The target is a bacterial 8-oxo-dGTP diphosphatase, an enzyme that hydrolyzes an oxidized nucleotide before it can be built into DNA. The site of interest spans one face of a helix, two strands and the adjoining loops.

Target sequence: MCADRTTIVVAALLCEQARLLICQRAPTGEFPNKWEFPGGKLEPGEDPQAALRRELFEELAILAEIGEEVWRTEHQYPGYPPVRLLFFAVRSYSGTVENRVFQQVRWTALPDLVSYDFLEADRPLVESLASGEMLLSECEKPQS

The starting design is a 64-residue minibinder with two helices: LHFTIKEKFEIMRMLYKAFRKSAKEIKQAEKDKAKGDKKAEKIIKMNRERIAKILAEVEMVLQR

Computed backbone of the complex, before any changes:
Amino acid sequence: MCADRTTIVVAALLCEQARLLICQRAPTGEFPNKWEFPGGKLEPGEDPQAALRRELFEELAILAEIGEEVWRTEHQYPGYPPVRLLFFAVRSYSGTVENRVFQQVRWTALPDLVSYDFLEADRPLVESLASGEMLLSECEKPQS
Amino acid sequence: LHFTIKEKFEIMRMLYKAFRKSAKEIKQAEKDKAKGDKKAEKIIKMNRERIAKILAEVEMVLQR
């Protein structure tokens, strides 16, 4: 039986100088205070990269050039429909990151990611990034 | 930044929607200001800045 009601969620791995932008959810509402990558659900008729571009603009005030999908996973939280999460690298962006919706945002060195209380669905990706098992070319630019 | 023609069309729709949202927020905040709401001036300023940024993004997207 195919999954009829799976929600597609897109998220960005926005990296500069070996630091990823990570975001803390509000202290109220769903999954309070958990950490996540910026992104959101697709709207009807929206392709994943367009959805992610829209979400980054709405949440962080940046206009992003979305790169390749680099990770995907499926997860079901208790009491919620199944989700399919698609993670994309960000090639570049215009604008300055402005936190419009999160409790806080942080540029975090990859090894330090494991010290944050991420959503359960994100943890395998976080561990892979922090250990260096997964590499992002956008993170490999030398510091000036 | 490099966008395909299809992506430029999608981005222009997104920017237009954002422009309309900020314009509506200014209109509501002007009403609130008239009623003495002290937060309204900050909301107006914030959204005017957002519109200025939207227009700059439109110019960038429309360049060759």

Every structure and binding outcome described here comes from computational prediction rather than measurement.

At the outset, the binder's N-terminal loop lies against the target's strands. Its first helix meets target Arg53, Arg54, Phe57 and Leu63, and its second reaches target Leu63, Ser94, Glu98 and Arg100. Each variant is made from the best design so far, called the parent sequence, and is compared with it.

## Variant 1: position 25

Binding-wise, the variant with lysine in place of Glu25 is predicted to be improved. Neither side chain makes a lasting contact with the target from this spot in the first helix, so the contacts do not explain the gain. The charge reversal may act through longer-range electrostatics or the binder's own fold. Lys25 is carried forward.

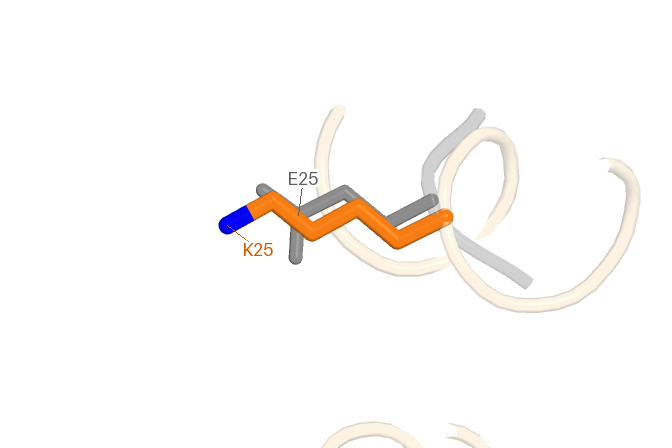
Lysine (orange) in place of Glu25 (gray), with no target residue, blue in other close-ups, near enough to draw. Throughout, dashed lines are the polar contacts of just the one model drawn; the discussion ignores those that don't recur across predictions.

## Variant 2: position 30

The binder with lysine in place of Glu30 is expected to bind much less avidly than the parent sequence. Glu30, also in the first helix, has no steady partner on the target, yet the variant cannot be placed reliably. Contacts offer no reason, but the same charge reversal evidently fares differently at different positions.

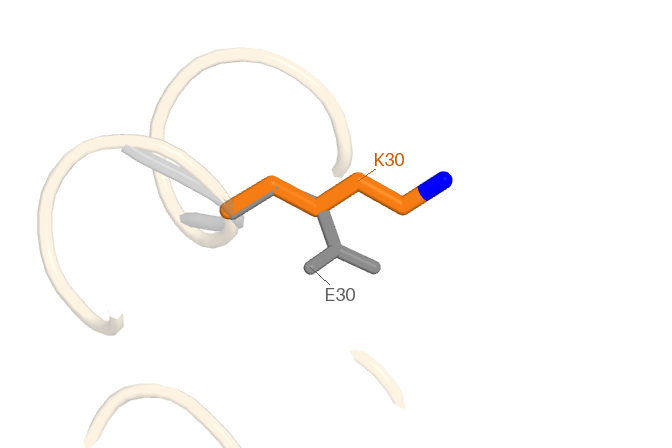
Lysine in place of Glu30, overlaid on the parent's pose, with no target residue nearby.

## Variant 3: position 11

Alanine in place of Ile11 is predicted to render the binder far less potent at binding. Ile11 extends from the first helix to target Arg53 and Leu63, and with alanine no dependable complex emerges. A lone methyl group probably leaves a gap where the branched side chain covers nonpolar surface.

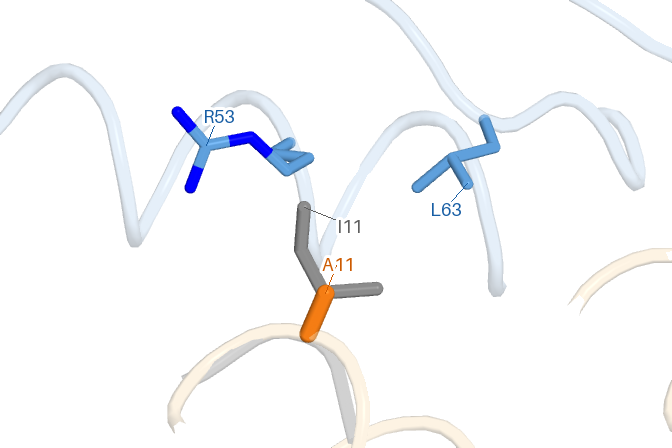
Alanine in place of Ile11, overlaid on the parent's pose beside target Arg53 and Leu63.

## Variant 4: positions 2, 3 and 10

With glutamine in place of His2, tyrosine in place of Phe3 and leucine in place of Glu10, computed affinity falls steeply. In the parent, His2 has a backbone hydrogen bond to target Glu65, Phe3 rests on target Leu63, Ala64 and Glu65, and Glu10 forms a salt bridge with target Arg53. The variant has no convincing binding mode. Leucine cannot pair charges, and tyrosine's hydroxyl may be costly to bury, but the effects cannot be separated.

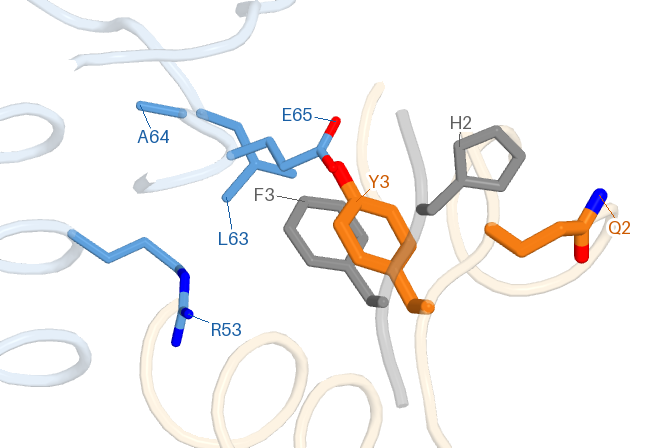
Tyrosine in place of Phe3 and glutamine in place of His2, overlaid on the parent's pose near target Arg53, Leu63, Ala64 and Glu65.

## Variant 5: positions 1, 14 and 18

Tyrosine in place of Leu1, leucine in place of Met14 and methionine in place of Ala18 together seem strongly unfavorable to modelled binding. Leu1 lies on target Tyr93 and Ser94, whereas Tyr1 lies on target Ser94 and Gly95 and hydrogen bonds to the serine. Position 14 still meets target Arg54 and Phe57, and position 18 reaches target Glu58 as well as Phe57. The whole binder sits differently, however, which suggests that the new shapes fit the original arrangement poorly.

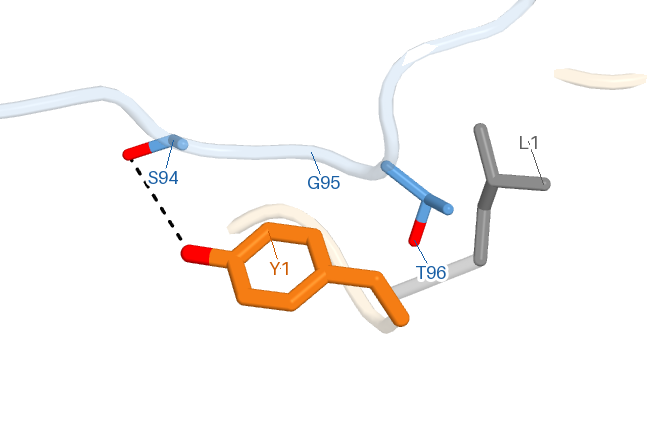
Tyrosine in place of Leu1 near target Ser94, Gly95 and Thr96, with the parent overlaid on the variant's pose.

## Variant 6: position 57

In terms of predicted binding, lysine in place of Glu57 makes the binder far inferior to the parent sequence. Glu57, in the second helix, leans on target Leu63 and hydrogen bonds to target Ser94. With lysine, the binder's placement becomes uncertain. A long, positively charged side chain may be hard to accommodate on this partly nonpolar patch.

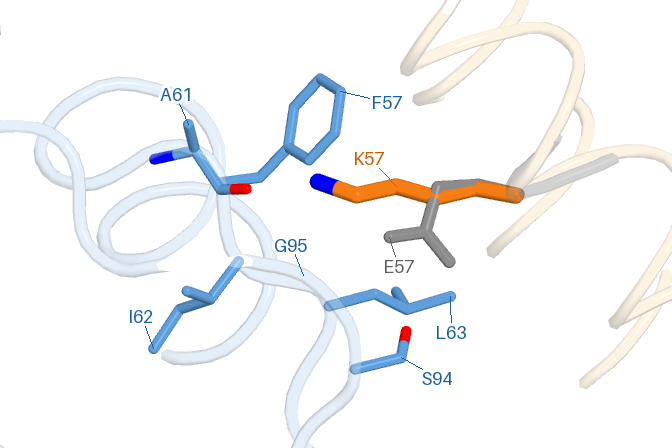
Lysine in place of Glu57, overlaid on the parent's pose near target Phe57, Ile62, Leu63 and Ser94.

## Variant 7: position 57

Binding-wise, the variant with serine in place of Glu57 is predicted to be essentially unchanged. Serine gives up the glutamate's contacts and only grazes target Phe57. Elsewhere, binder Leu1 gains target Glu65, and binder Ile54 meets target Phe57 as binder Ala18 leaves it. The hydrogen bond thus looks dispensable, and its loss alone is unlikely to explain the lysine result. The parent sequence stands.

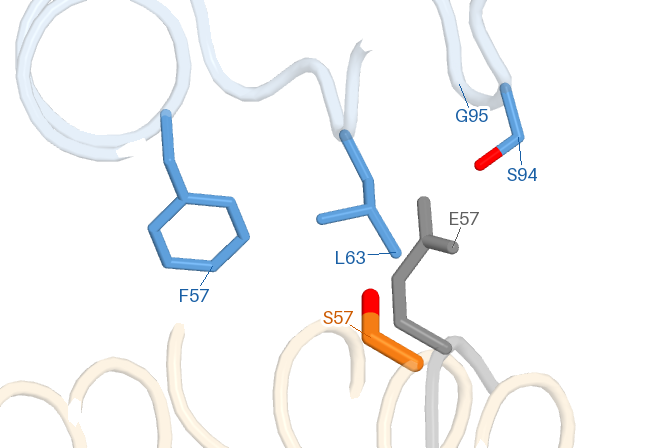
Serine in place of Glu57, with target Phe57, Leu63, Ser94 and Gly95.

## Variant 8: positions 3, 50 and 53

The binder with leucine in place of Phe3, lysine in place of Arg50 and glutamate in place of Lys53 is expected to bind much less avidly. No trustworthy complex results. In the parent's second helix, Arg50 sits near the like-charged target Arg100, and Lys53 pairs with target Glu98. The replacements keep the first charge mismatch, could create a second, and remove an aromatic ring from the loop. Any of them may contribute.

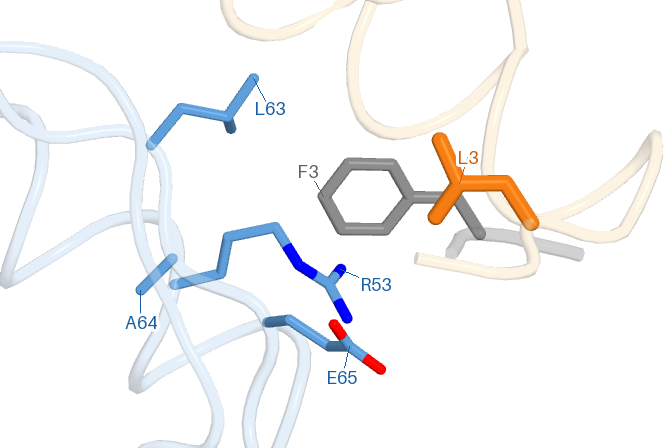
Leucine in place of Phe3, overlaid on the parent's pose near target Arg53, Leu63, Ala64 and Glu65.

## Variant 9: positions 3, 11 and 14

Asparagine in place of Phe3, lysine in place of Ile11 and tryptophan in place of Met14 are predicted to render the binder far less potent at binding. The original residues cover target Leu63, Phe57 and their neighbors, while the variant finds no clear seat. Polar groups on nonpolar surface and crowding by the bulky indole are both plausible causes.

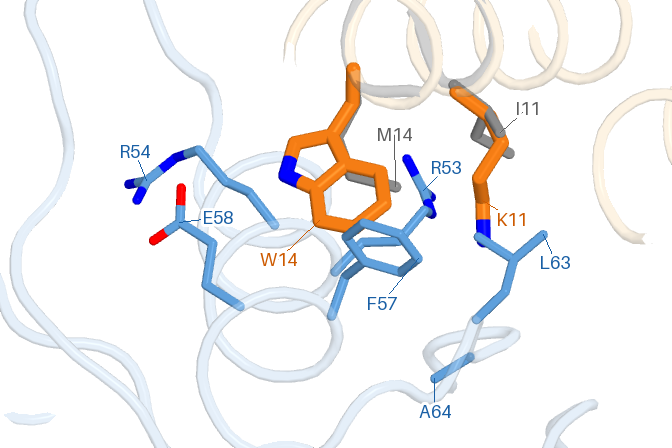
Tryptophan in place of Met14 and lysine in place of Ile11, overlaid on the parent's pose near target Arg53, Arg54, Phe57 and Leu63.

## Variant 10: position 15

With isoleucine in place of Leu15, computed affinity drops. Leu15, in the first helix, presses against target Phe57, which isoleucine scarcely reaches. The two are isomers, but isoleucine branches closer to the backbone and probably puts less of its bulk against the ring.

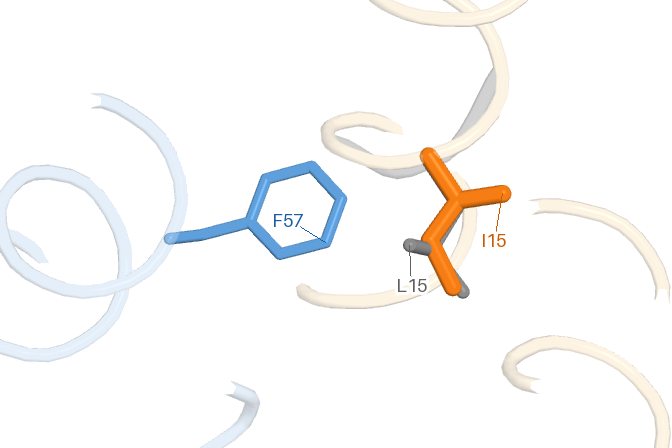
Isoleucine in place of Leu15, beside target Phe57.

## Variant 11: positions 7, 57 and 63

Glutamine in place of Glu7, phenylalanine in place of Glu57 and asparagine in place of Gln63 together seem favorable to modelled binding. Position 7 trades its salt bridge with target Arg53 for simple packing, and position 63 stays off the interface. The binder's new Phe57 loses the glutamate's hydrogen bond but nestles among target Phe57, Ile62, Leu63, Ser94 and Gly95, while binder Met60 gains target Ser94.

Burying the ring in this largely nonpolar patch is the likeliest source of the gain, although no variant isolates it. All three replacements are carried forward.

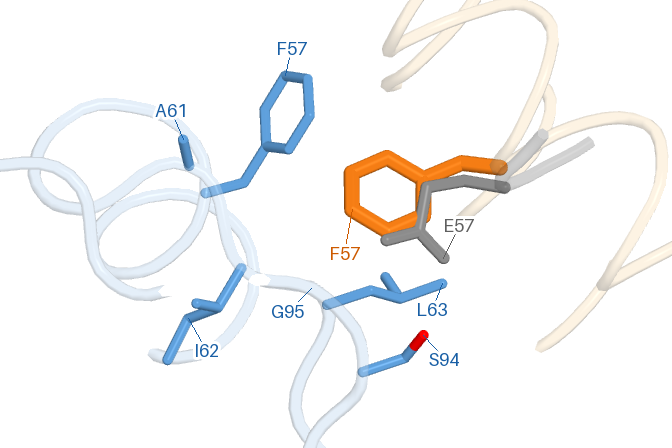
Phenylalanine in place of Glu57, among target Phe57, Ala61, Ile62, Leu63, Ser94 and Gly95.

## Variant 12: positions 5, 10 and 19

In terms of predicted binding, glutamate in place of Ile5, aspartate in place of Glu10 and lysine in place of Phe19 make the binder inferior to the parent sequence. The binder shifts, and position 10 loses its salt bridge with target Arg53. Two previously unengaged positions in the first helix find partners: Glu5 hydrogen bonds to target Ser94, and Lys19 pairs with target Glu43 and Glu46, though near the positive target Arg54. These polar contacts apparently fail to repay what is lost.

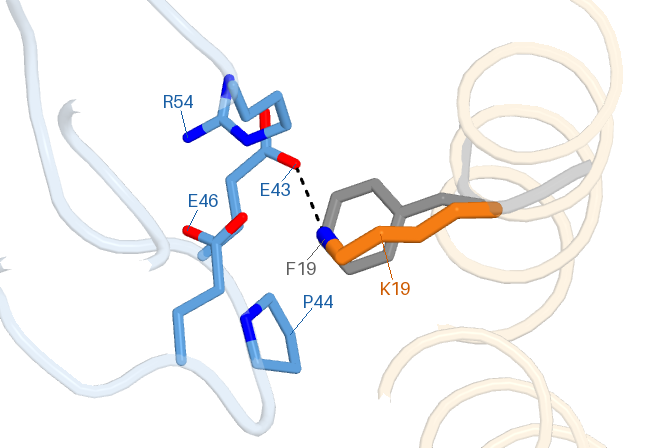
Lysine in place of Phe19 near target Glu43, Pro44, Glu46 and Arg54, with the parent overlaid on the variant's pose.

## Variant 13: positions 22, 39 and 52

Binding-wise, the variant with alanine in place of Ser22, aspartate in place of Lys39 and leucine in place of Ala52 is predicted to be about the same. None of these helical positions engages the target steadily before or after, consistent with a neutral result. The replacements are not kept.

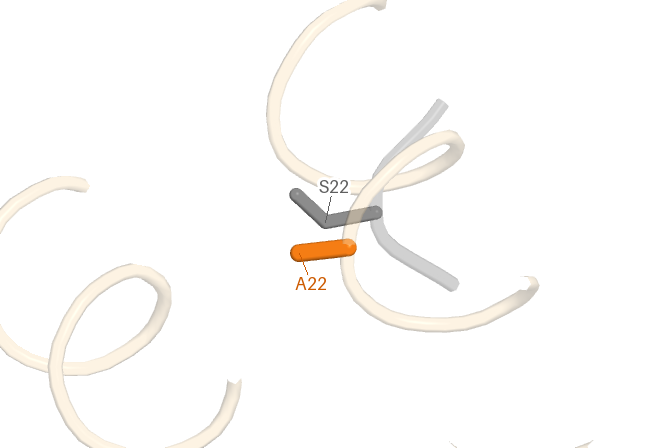
Alanine in place of Ser22, with no target residue near enough to draw.

## Variant 14: position 10

The binder with aspartate in place of Glu10 is expected to bind about as avidly as the parent sequence. The shorter acid loses the salt bridge with target Arg53 and remains near the like-charged target Asp47. That bridge seems to add little, as is common for ion pairs exposed to water, and this replacement alone does not account for variant 12. The parent retains Glu10.

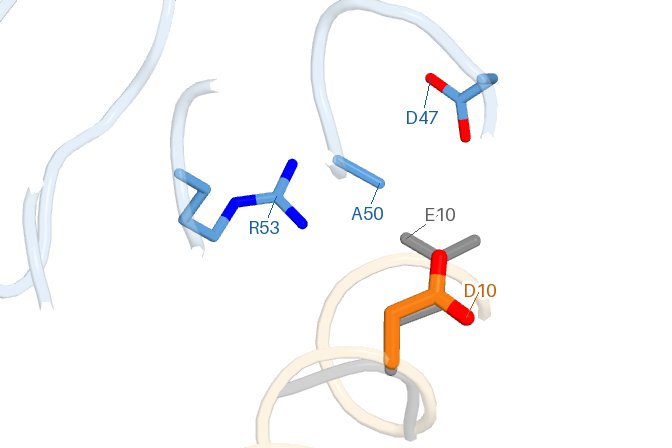
Aspartate in place of Glu10, with target Asp47, Ala50 and Arg53.

## Variant 15: positions 7, 50 and 53

Arginine in place of Gln7, isoleucine in place of Arg50 and serine in place of Lys53 are predicted to render the binder less potent at binding. The binder docks differently. Position 7 leaves target Arg53 for a salt bridge with target Glu98 and a hydrogen bond to the backbone of target Thr96. Position 53 does the reverse, leaving Glu98 to hydrogen bond with target Arg53. Ile50 has no steady partner, so any relief from repulsion by target Arg100 appears to be outweighed.

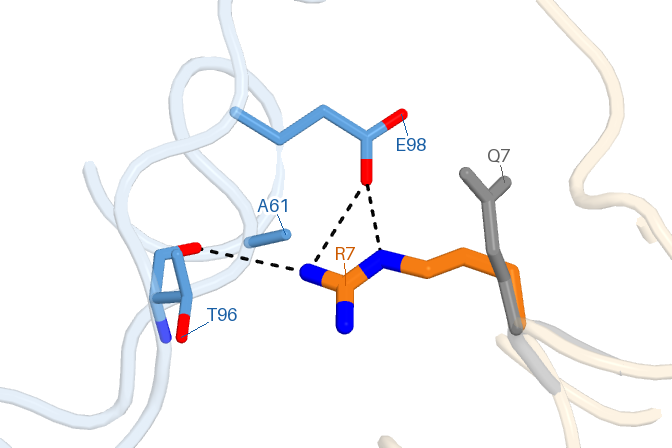
Arginine in place of Gln7 near target Ala61, Thr96 and Glu98, with the parent overlaid on the variant's pose.

## Variant 16: positions 4, 61 and 64

With serine in place of Thr4, leucine in place of Val61 and methionine in place of Arg64, computed affinity climbs. Val61, late in the second helix, only brushes target Leu63, whereas the longer leucine settles against it. Binder Met60 lets go of that same residue, and binder Glu10 gains target Ala50. Loop positions 4 and 64 make no lasting contact, so leucine's reach is the simplest explanation, though it is not tested alone. All three replacements join the parent sequence.

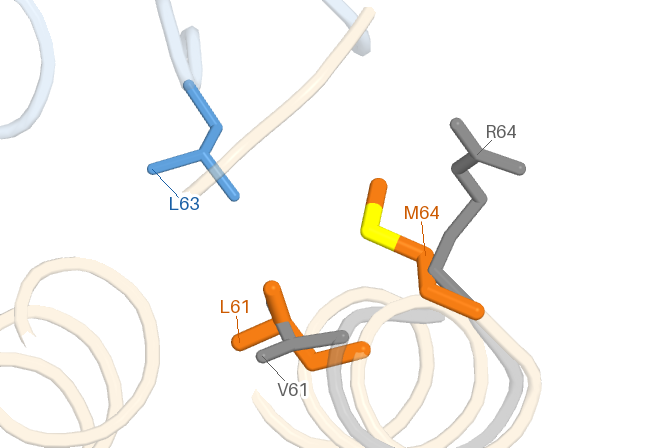
Leucine in place of Val61 and methionine in place of Arg64, with target Leu63.

## Variant 17: position 61

Phenylalanine in place of Leu61 seems unfavorable to modelled binding. The ring still touches target Leu63, but binder Leu1 trades target Glu65 for Leu63, and binder Glu10 loses target Ala50. The larger, stiffer side chain may disturb the surrounding fit, so Leu61 stays.

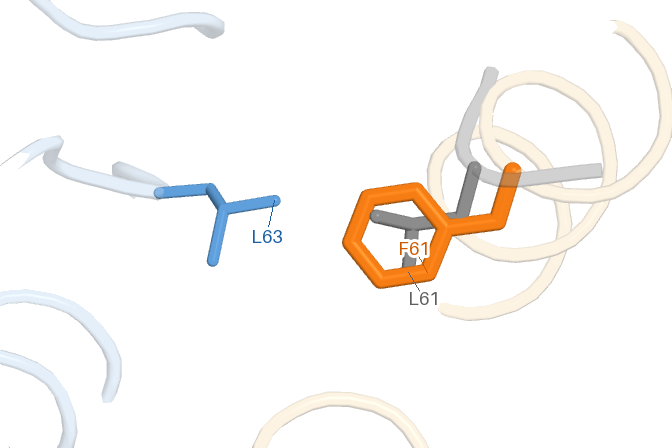
Phenylalanine in place of Leu61, beside target Leu63.

## Variant 18: positions 1, 15 and 53

In terms of predicted binding, glutamate in place of Leu1, isoleucine in place of Leu15 and arginine in place of Lys53 make the binder far inferior to the parent sequence. No well-defined complex appears. Leu1 had covered target Glu65, Ser92, Tyr93 and Ser94, where a new acid could be repelled by Glu65. Isoleucine beside target Phe57 is already unfavorable in variant 10, while arginine at least keeps the charge that pairs with target Glu98.

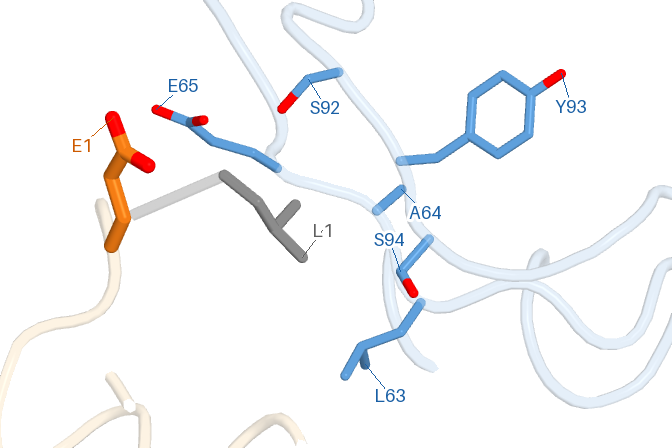
Glutamate in place of Leu1, overlaid on the parent's pose near target Glu65, Ser92, Tyr93 and Ser94.

## Variant 19: positions 3, 10 and 60

Binding-wise, the variant with leucine in place of Phe3, isoleucine in place of Glu10 and isoleucine in place of Met60 is predicted to be severely impaired. In the parent, Phe3 covers target Leu63 through Glu65, Glu10 meets target Ala50 and Arg53, and Met60 touches target Ser94. The variant cannot be positioned with confidence. Every variant lacking Phe3 fares very poorly, which implicates the ring, although each also carries other replacements.

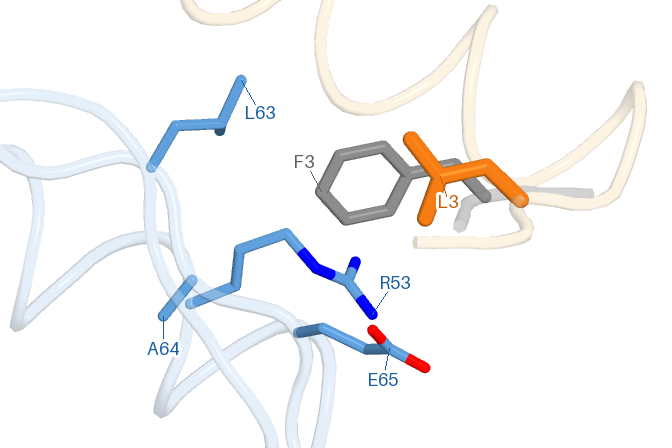
Leucine in place of Phe3, overlaid on the parent's pose beside target Arg53, Leu63, Ala64 and Glu65.

## The design and its target

The best design overall is variant 16: LHFSIKQKFEIMRMLYKAFRKSAKKIKQAEKDKAKGDKKAEKIIKMNRERIAKILAFVEMLLNM

It differs from the start by Ser4, Gln7, Lys25, Phe57, Leu61, Asn63 and Met64. Its predicted binding is far better than that of the starting design, and its interface is modelled with confidence.

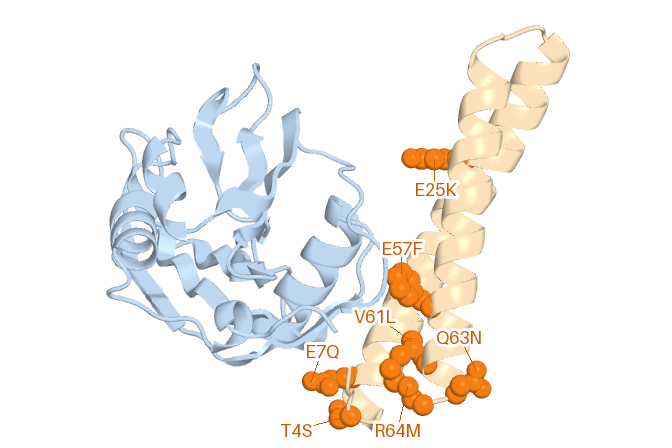
The final complex, with the target pale blue, the binder pale orange and the side chains that differ from the start as orange spheres.

The predictions favor a binder that covers target Phe57, Leu63 and the neighboring strands with closely fitted nonpolar side chains. On the binder's first helix, this means isoleucine over alanine at 11 and leucine over isoleucine at 15, with Met14 and Ala18 alongside. On the second, it means phenylalanine at 57 and a medium-sized leucine at 61, and in the N-terminal loop, Leu1 and Phe3. The evidence is most direct at positions 11, 15 and 61, while the other preferences rest on combined replacements.

Among charged residues, the favored design keeps Lys53 opposite target Glu98, along with Lys25 and Glu30 for reasons the contacts do not reveal. Its salt bridge to target Arg53 appears expendable. The predictions argue against lysine at binder position 57, against shrinking or charging the nonpolar contact residues, against an aromatic ring at 61, and against new polar contacts that come with moving the binder out of its established position.